Target: core-binding (CB) domain-containing protein from *Legionella*, MSRKQKLTQTMIQYLKQDNQGSLNTRQVRLFSMNRIIDDLFAARIVPITWYALTTEHIKKLVSYWQNKGLKMATIMNYLVCLRYFLNKINHTIEGIDNQSLSLVKPRNNMKPEIHSDTILNAINEPLAYLLFALQAKFGLTLLESMFLVPAIHIHENELWITREISTNRKDRLIPIINEEQQIIITKLVTLTENKKSLHQQFGEHHLRLAYKFALSALKLPTQVSYRYLYAKSRFDHLCKNHSKSDAKKMVITETNINKTSPLWNTIHE
Starting binder, a nanobody numbered sequentially from its first residue: QVQLQESGGGLVQPGGSLRLSCAASGTDVSKNLMGWYRQAPGKERELVASIFTSGLTYYAESVEGRFTISRDNVKNTLYLQMNSLKPEDTAMYYCRDLWTSSWGQGTQVTVSS

Nobody measured binding here; every structure and every effect described below was computed by a structure prediction model.

## Mutant 1: Thr53 to Ser and Ser101 to Asp

Thr53 to Ser with Ser101 to Asp in the binder, when compared with the incumbent (here the starting design), was predicted to produce looser binding. The incumbent stayed. Thr53, in CDR2, had hydrogen-bonded to target Glu125 through both its backbone and its side chain, while Ser101, in CDR3, had rested against target Thr190. The model found no dependable placement for the mutant, so its new contacts could not be read. Serine keeps the hydroxyl of threonine, so the more suspect mutation may be Asp101, which brought a negative charge to a spot held by a small neutral side chain. The pair was not separated.

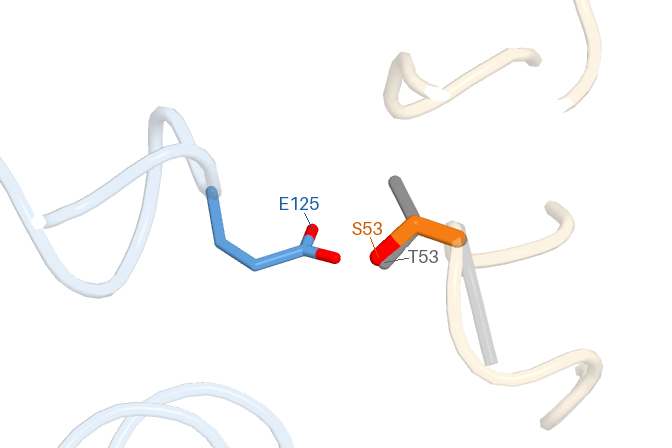
Thr53 to Ser, laid onto the earlier design's pose beside target Glu125, with the old side chain in gray, the new one in orange and the target in blue. In every panel, a dashed line is a polar contact in that particular model; the text follows the consensus of the predictions, so the two can differ.

## Mutant 2: Tyr59 to Asn and Leu98 to Phe

For the binder in complex with the target, the mutant carrying Tyr59 to Asn and Leu98 to Phe was predicted to be an affinity-reducing change, and the starting design remained the incumbent. Tyr59, in CDR2, had no lasting contact with the target. Leu98, in CDR3, had nestled against target Leu191 and Phe202. Phenylalanine is nonpolar too, so the chemistry of that site was largely preserved. With no reliable pose for the mutant, the contacts did not explain the loss or show which mutation caused it.

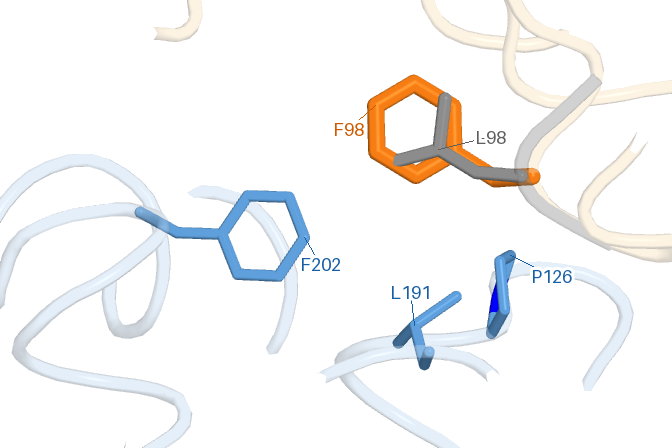
Leu98 to Phe, shown with target residues Pro126, Leu191 and Phe202.

## Mutant 3: Leu33 to Arg, Thr53 to Ser and Tyr59 to Asn

On this prediction, combining Leu33 to Arg, Thr53 to Ser and Tyr59 to Asn would make binding weaker, so the incumbent was kept. Leu33, in CDR1, had covered target Pro126 and Leu127, two nonpolar residues. Thr53 had supplied the hydrogen bonds to target Glu125, and Tyr59 had touched nothing steadily. The mutant's own contacts were too uncertain to describe. Arg33 may have hurt by setting a positive charge against a greasy patch, although Ser53 and Asn59 had each already appeared in a weaker mutant.

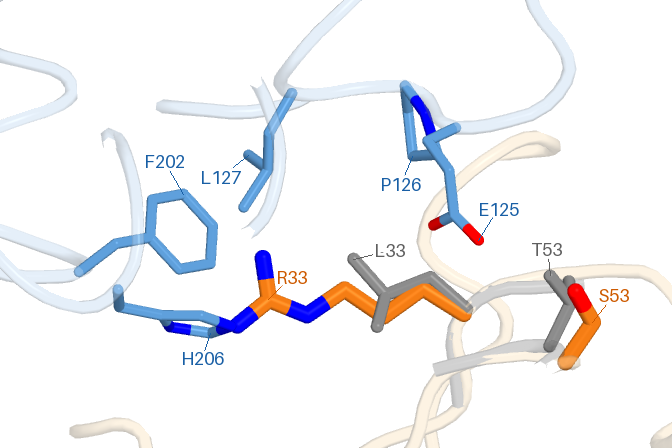
Leu33 to Arg and Thr53 to Ser, laid onto the earlier design's pose near target Glu125, Pro126, Leu127, Phe202 and His206.

## Mutant 4: Leu56 to Asn and Trp99 to Asn

For the mutant with Leu56 to Asn and Trp99 to Asn, binding to the target probably improved, by a large predicted margin, and it became the new incumbent. Leu56, in CDR2, had leaned on target Leu209; Asn56 made only a glancing contact with target Phe213. Trp99, in CDR3, had spread over target Glu125, Pro126, Tyr129 and Lys187. Asn99 kept only Pro126 from that set, but its side chain gained a hydrogen bond to the backbone of target Asn124. Elsewhere, Thr53 lost both hydrogen bonds to Glu125. On balance the contacts shrank, so they did not explain the gain, and the two mutations could not be told apart.

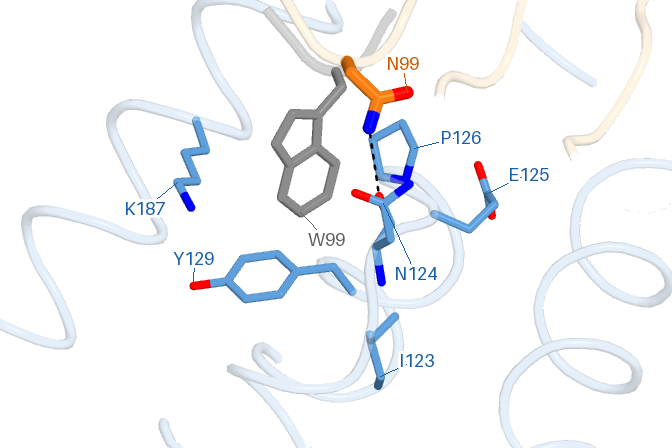
Trp99 to Asn, with target residues Ile123, Asn124, Glu125, Pro126, Tyr129 and Lys187.

## Mutant 5: Asn56 to Met and Arg96 to Thr

Introducing Asn56 to Met and Arg96 to Thr into the binder decreased its predicted affinity for the target by a large margin. The incumbent was unchanged. Asn56 had done little, brushing target Phe213. Arg96, in CDR3, had been busier: its side chain hydrogen-bonded to the backbone of target Leu191 and also to target Gln201. No trustworthy arrangement emerged for the mutant. A likely factor is that threonine is much shorter than arginine and uncharged, and so poorly suited to replace both bonds, but Met56 may have contributed.

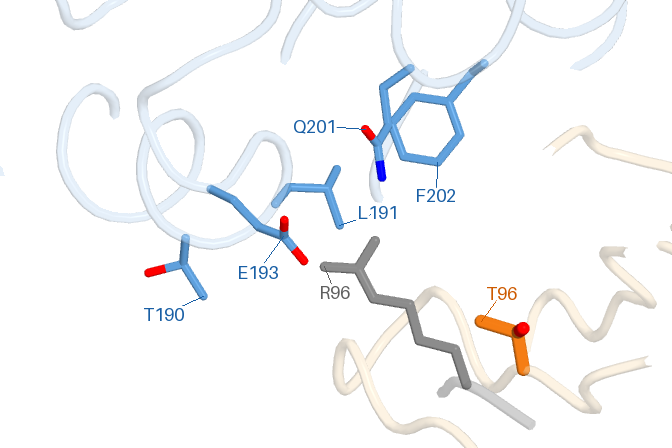
Arg96 to Thr, with target residues Thr190, Leu191, Glu193, Gln201 and Phe202.

## Mutant 6: Asn32 to Asp, Ser54 to Ile and Tyr58 to Arg

Asn32 to Asp, Ser54 to Ile and Tyr58 to Arg in the binder, when compared with the incumbent, were together predicted to produce much looser binding, and the mutant was dropped. In the incumbent, neither Asn32 in CDR1 nor Ser54 in CDR2 held a steady target contact. Tyr58, also in CDR2, lay against target His205 and His206. The mutant could not be positioned with confidence. Arg58 exchanged an aromatic ring for a charged, flexible chain, which probably suited the two histidines less well; the other two mutations may also have mattered.

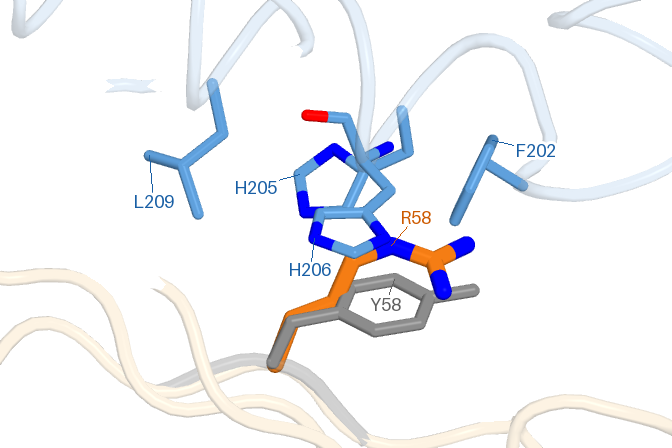
Tyr58 to Arg, laid onto the earlier design's pose among target Phe202, His205, His206 and Leu209.

## Mutant 7: Tyr58 to Lys and Asn99 to Phe

For the binder in complex with the target, the mutant with Tyr58 to Lys and Asn99 to Phe was predicted to be a strongly affinity-reducing change. The incumbent held its place. Tyr58 had again been the residue covering target His205 and His206, and Asn99 had combined contact with target Pro126 and a side-chain hydrogen bond to the backbone of Asn124. The model gave no clear view of what replaced these. Lys58, like arginine before it, removed the ring and added a positive charge, a plausible cause, though Phe99 was never tested apart from it.

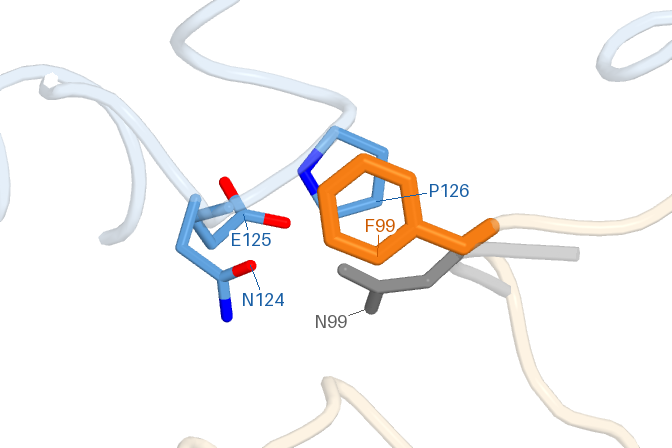
Asn99 to Phe, laid onto the earlier design's pose beside target Asn124, Glu125 and Pro126.

## Mutant 8: Ser50 to His and Arg96 to Ser

On this prediction, Ser50 to His with Arg96 to Ser would make binding far weaker, and the incumbent stood. Ser50, in CDR2, had hydrogen-bonded to target His206. Arg96 had held the backbone of target Leu191 and the side chain of Gln201. The mutant's interface was left unresolved. Serine at 96, like threonine, is short and uncharged, so loss of the arginine's bonds is a reasonable suspicion. The bulkier His50 could not be ruled out.

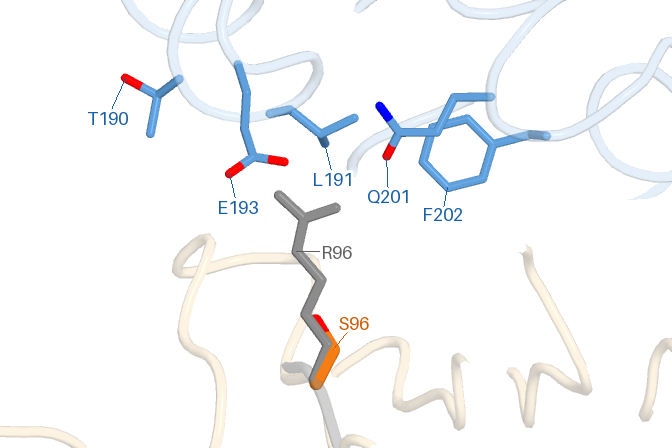
Arg96 to Ser, laid onto the earlier design's pose with target Thr190, Leu191, Glu193, Gln201 and Phe202.

## Mutant 9: Leu33 to Gln and Tyr58 to Phe

For the mutant with Leu33 to Gln and Tyr58 to Phe, binding to the target probably improved, and it replaced the incumbent. Leu33 had touched target Pro126 and Leu127; Gln33 kept Pro126 and added a hydrogen bond to target His206. Phe58 stayed against His205 and His206 and also reached Leu209. Thr53 regained its backbone and side-chain hydrogen bonds to Glu125. Glutamine is polar without being charged, which may be why it was tolerated beside Pro126 while still serving His206. How much each mutation contributed remained unknown.

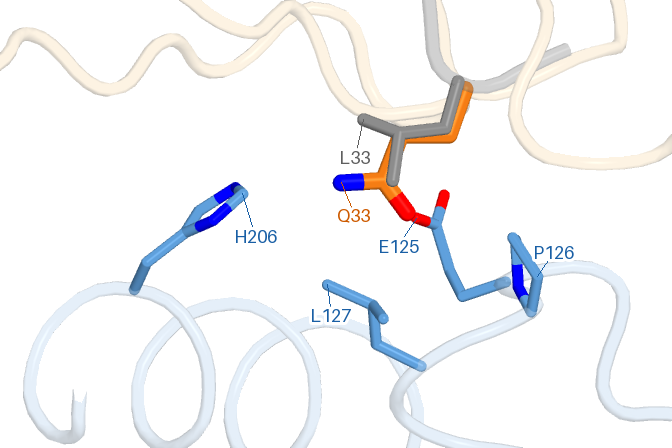
Leu33 to Gln, with target residues Glu125, Pro126, Leu127 and His206.

## Mutant 10: Phe52 to Gln and Asn99 to Ala

Introducing Phe52 to Gln and Asn99 to Ala into the binder decreased its predicted affinity for the target by a large margin, so the incumbent was retained. Phe52, in CDR2, had been a broad contact, meeting target Glu125, His206, Leu209, Ala210 and Phe213. Asn99 had hydrogen-bonded to both the backbone and the side chain of Asn124 while touching Pro126. Neither replacement could be placed reliably. Gln52 gave up an aromatic surface at a largely nonpolar site, a probable cost, but Ala99 came with it.

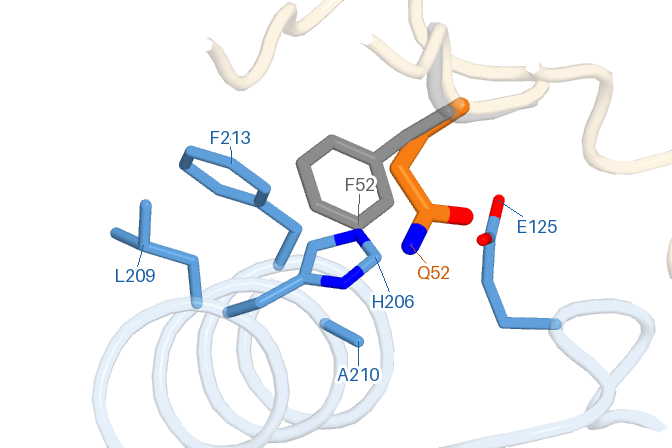
Phe52 to Gln, laid onto the earlier design's pose over target Glu125, His206, Leu209, Ala210 and Phe213.

## Mutant 11: Phe58 to Pro, Leu98 to Tyr and Asn99 to Leu

Phe58 to Pro, Leu98 to Tyr and Asn99 to Leu in the binder, when compared with the incumbent, were predicted to produce far looser binding. The incumbent survived. Three contact residues had changed at once: Phe58 on target His205, His206 and Leu209; Leu98 on Leu127, Leu191 and Phe202; and Asn99 on Pro126, with its hydrogen bonds to Asn124. The computed structure was too unsure to show what remained. Proline has no aromatic ring to offer the histidines, which may account for part of the loss.

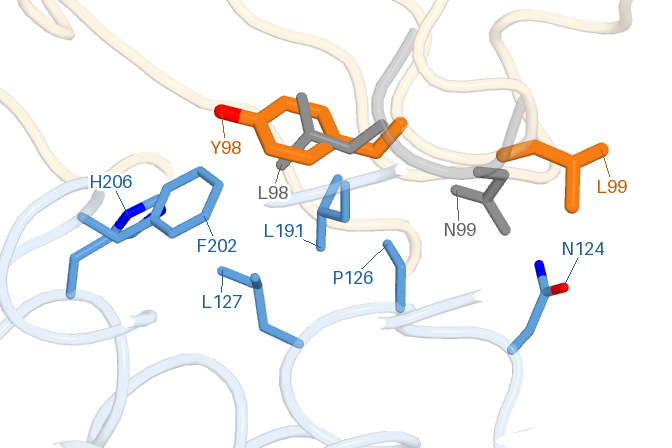
Leu98 to Tyr and Asn99 to Leu, laid onto the earlier design's pose near target Asn124, Pro126, Leu127, Leu191, Phe202 and His206.

## Mutant 12: Thr53 to His and Phe58 to Lys

For the binder in complex with the target, the mutant with Thr53 to His and Phe58 to Lys was predicted to be a strongly affinity-reducing change, and the incumbent carried on. Thr53 had both touched and hydrogen-bonded to target Glu125, and Phe58 had covered His205, His206 and Leu209. No new contacts could be assigned. Lysine again put a charge where an aromatic ring had been, the likeliest single reason, although His53 also altered a working contact.

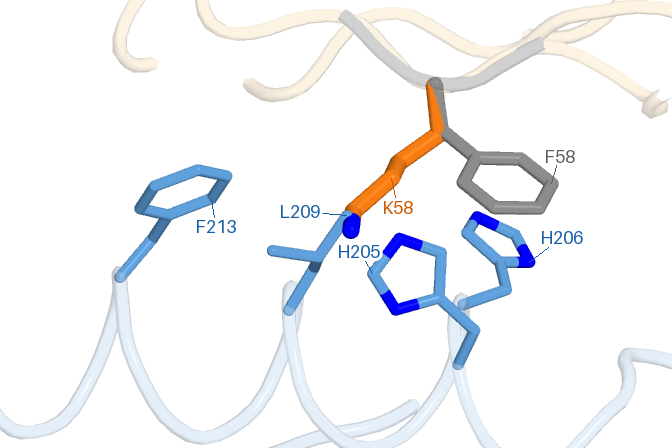
Phe58 to Lys, laid onto the earlier design's pose with target His205, His206, Leu209 and Phe213.

## Mutant 13: Asn56 to Asp and Asn99 to Ile

On this prediction, Asn56 to Asp with Asn99 to Ile would make binding far weaker, and the incumbent did not change. Asn56 had by now settled against target Phe213, while Asn99 had kept its hydrogen bonds to Asn124 and its contact with Pro126. The mutant's binding arrangement was unclear. Asp56 is close to asparagine in size but negatively charged, which may have been unwelcome next to Phe213. Ile99, which cannot form side-chain hydrogen bonds, was an equally open suspect.

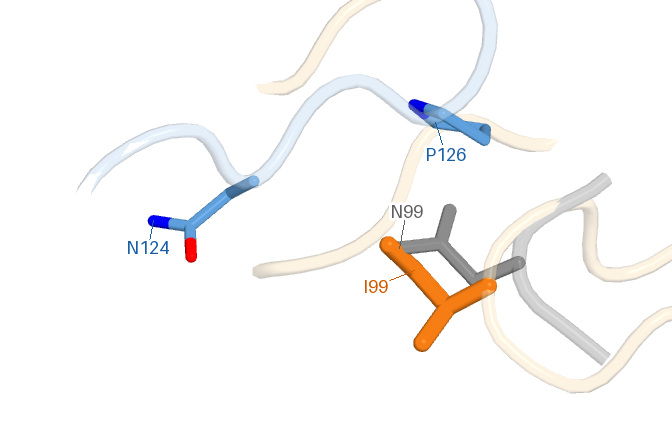
Asn99 to Ile, with target residues Asn124 and Pro126.

## Mutant 14: Ser54 to Phe, Phe58 to His and Arg96 to Leu

For the mutant with Ser54 to Phe, Phe58 to His and Arg96 to Leu, binding to the target probably deteriorated, and badly, so the incumbent remained. Ser54 had only grazed target Glu125 and Phe213. Phe58 had covered His205, His206 and Leu209, and the Arg96 side chain had hydrogen-bonded to the backbone of Leu191. The model offered no firm replacement contacts. Leu96 has no polar group with which to restore that bond, a likely part of the damage, but three mutations were entangled.

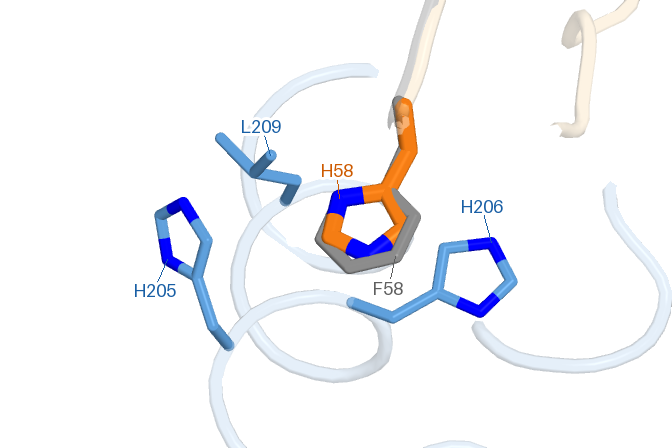
Phe58 to His, laid onto the earlier design's pose beside target His205, His206 and Leu209.

## Mutant 15: Asn32 to Thr, Leu98 to Phe and Asn99 to Trp

Introducing Asn32 to Thr, Leu98 to Phe and Asn99 to Trp into the binder increased its predicted affinity for the target, and this mutant became the incumbent. Thr32 lost a faint touch on target Asn124. Phe98 kept Leu127 and Phe202, exchanging Leu191 for Pro126. Trp99 gave up the side-chain hydrogen bonds to Asn124 but covered Asn124, Glu125, Pro126, Tyr129 and Lys187, and its backbone hydrogen-bonded to Lys187. Nearby, the Thr53 side chain gained a hydrogen bond to the backbone of Asn124, and the Ser54 backbone gained one to Glu125. Lys31 lost a backbone hydrogen bond to Asn124, and Leu47 its contact with His206. The large aromatic surface of tryptophan plausibly helped, but the three mutations were not separated.

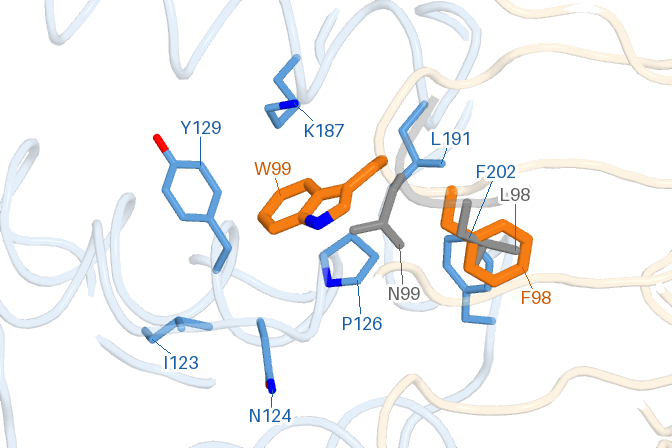
Asn99 to Trp and Leu98 to Phe, with target residues Ile123, Asn124, Pro126, Tyr129, Lys187, Leu191 and Phe202.

## The best design

Mutant 15 was the overall best, predicted to bind far more strongly than the starting design. It differed from the start by Asn32 to Thr, Leu33 to Gln, Leu56 to Asn, Tyr58 to Phe and Leu98 to Phe; position 99 had returned to tryptophan.

Final binder: QVQLQESGGGLVQPGGSLRLSCAASGTDVSKTQMGWYRQAPGKERELVASIFTSGNTFYAESVEGRFTISRDNVKNTLYLQMNSLKPEDTAMYYCRDFWTSSWGQGTQVTVSS

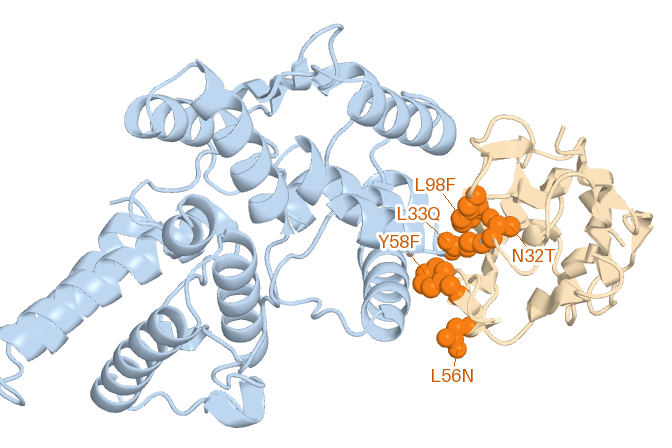
The whole final complex, with the target in pale blue, the binder in pale orange and the side chains that differ from the start as orange spheres.

## What this target wanted from a binder

The predictions favored aromatic side chains in CDR2. At 58, Tyr and Phe both served against target His205 and His206, whereas Arg, Lys, Pro and His all appeared in far weaker mutants. Phe52 covered the neighboring nonpolar surface, and the one mutant that replaced it, with Gln, fared badly.

They also favored keeping Arg96, whose side chain hydrogen-bonded to the backbone of Leu191 and to Gln201. Thr, Ser and Leu there all accompanied large losses, though never alone.

At 33, an uncharged side chain looked safest: Leu worked, Gln came with a gain, and Arg with a loss. Thr53 was worth keeping for Glu125, since both Ser and His came with losses. Small serines at 50, 54 and 101 were also the safer choice, as every larger replacement sat in a weaker mutant. At 56, Asn outlasted Met and Asp.

Positions 98 and 99 seemed to depend on their surroundings. Phe98 appeared in a weaker mutant beside Tyr59 to Asn, then in a stronger one beside Trp99. At 99, both Asn and Trp featured in improved designs, while Phe, Ala, Leu and Ile did not. Tyr59 deserved caution too: it lacked a steady contact, yet both mutants that changed it were weaker.

The main things to avoid were charge at 33, 56 or 58 and the loss of Arg96. Because mutations always came in groups, each of these lessons remains a predicted tendency, best checked one mutation at a time.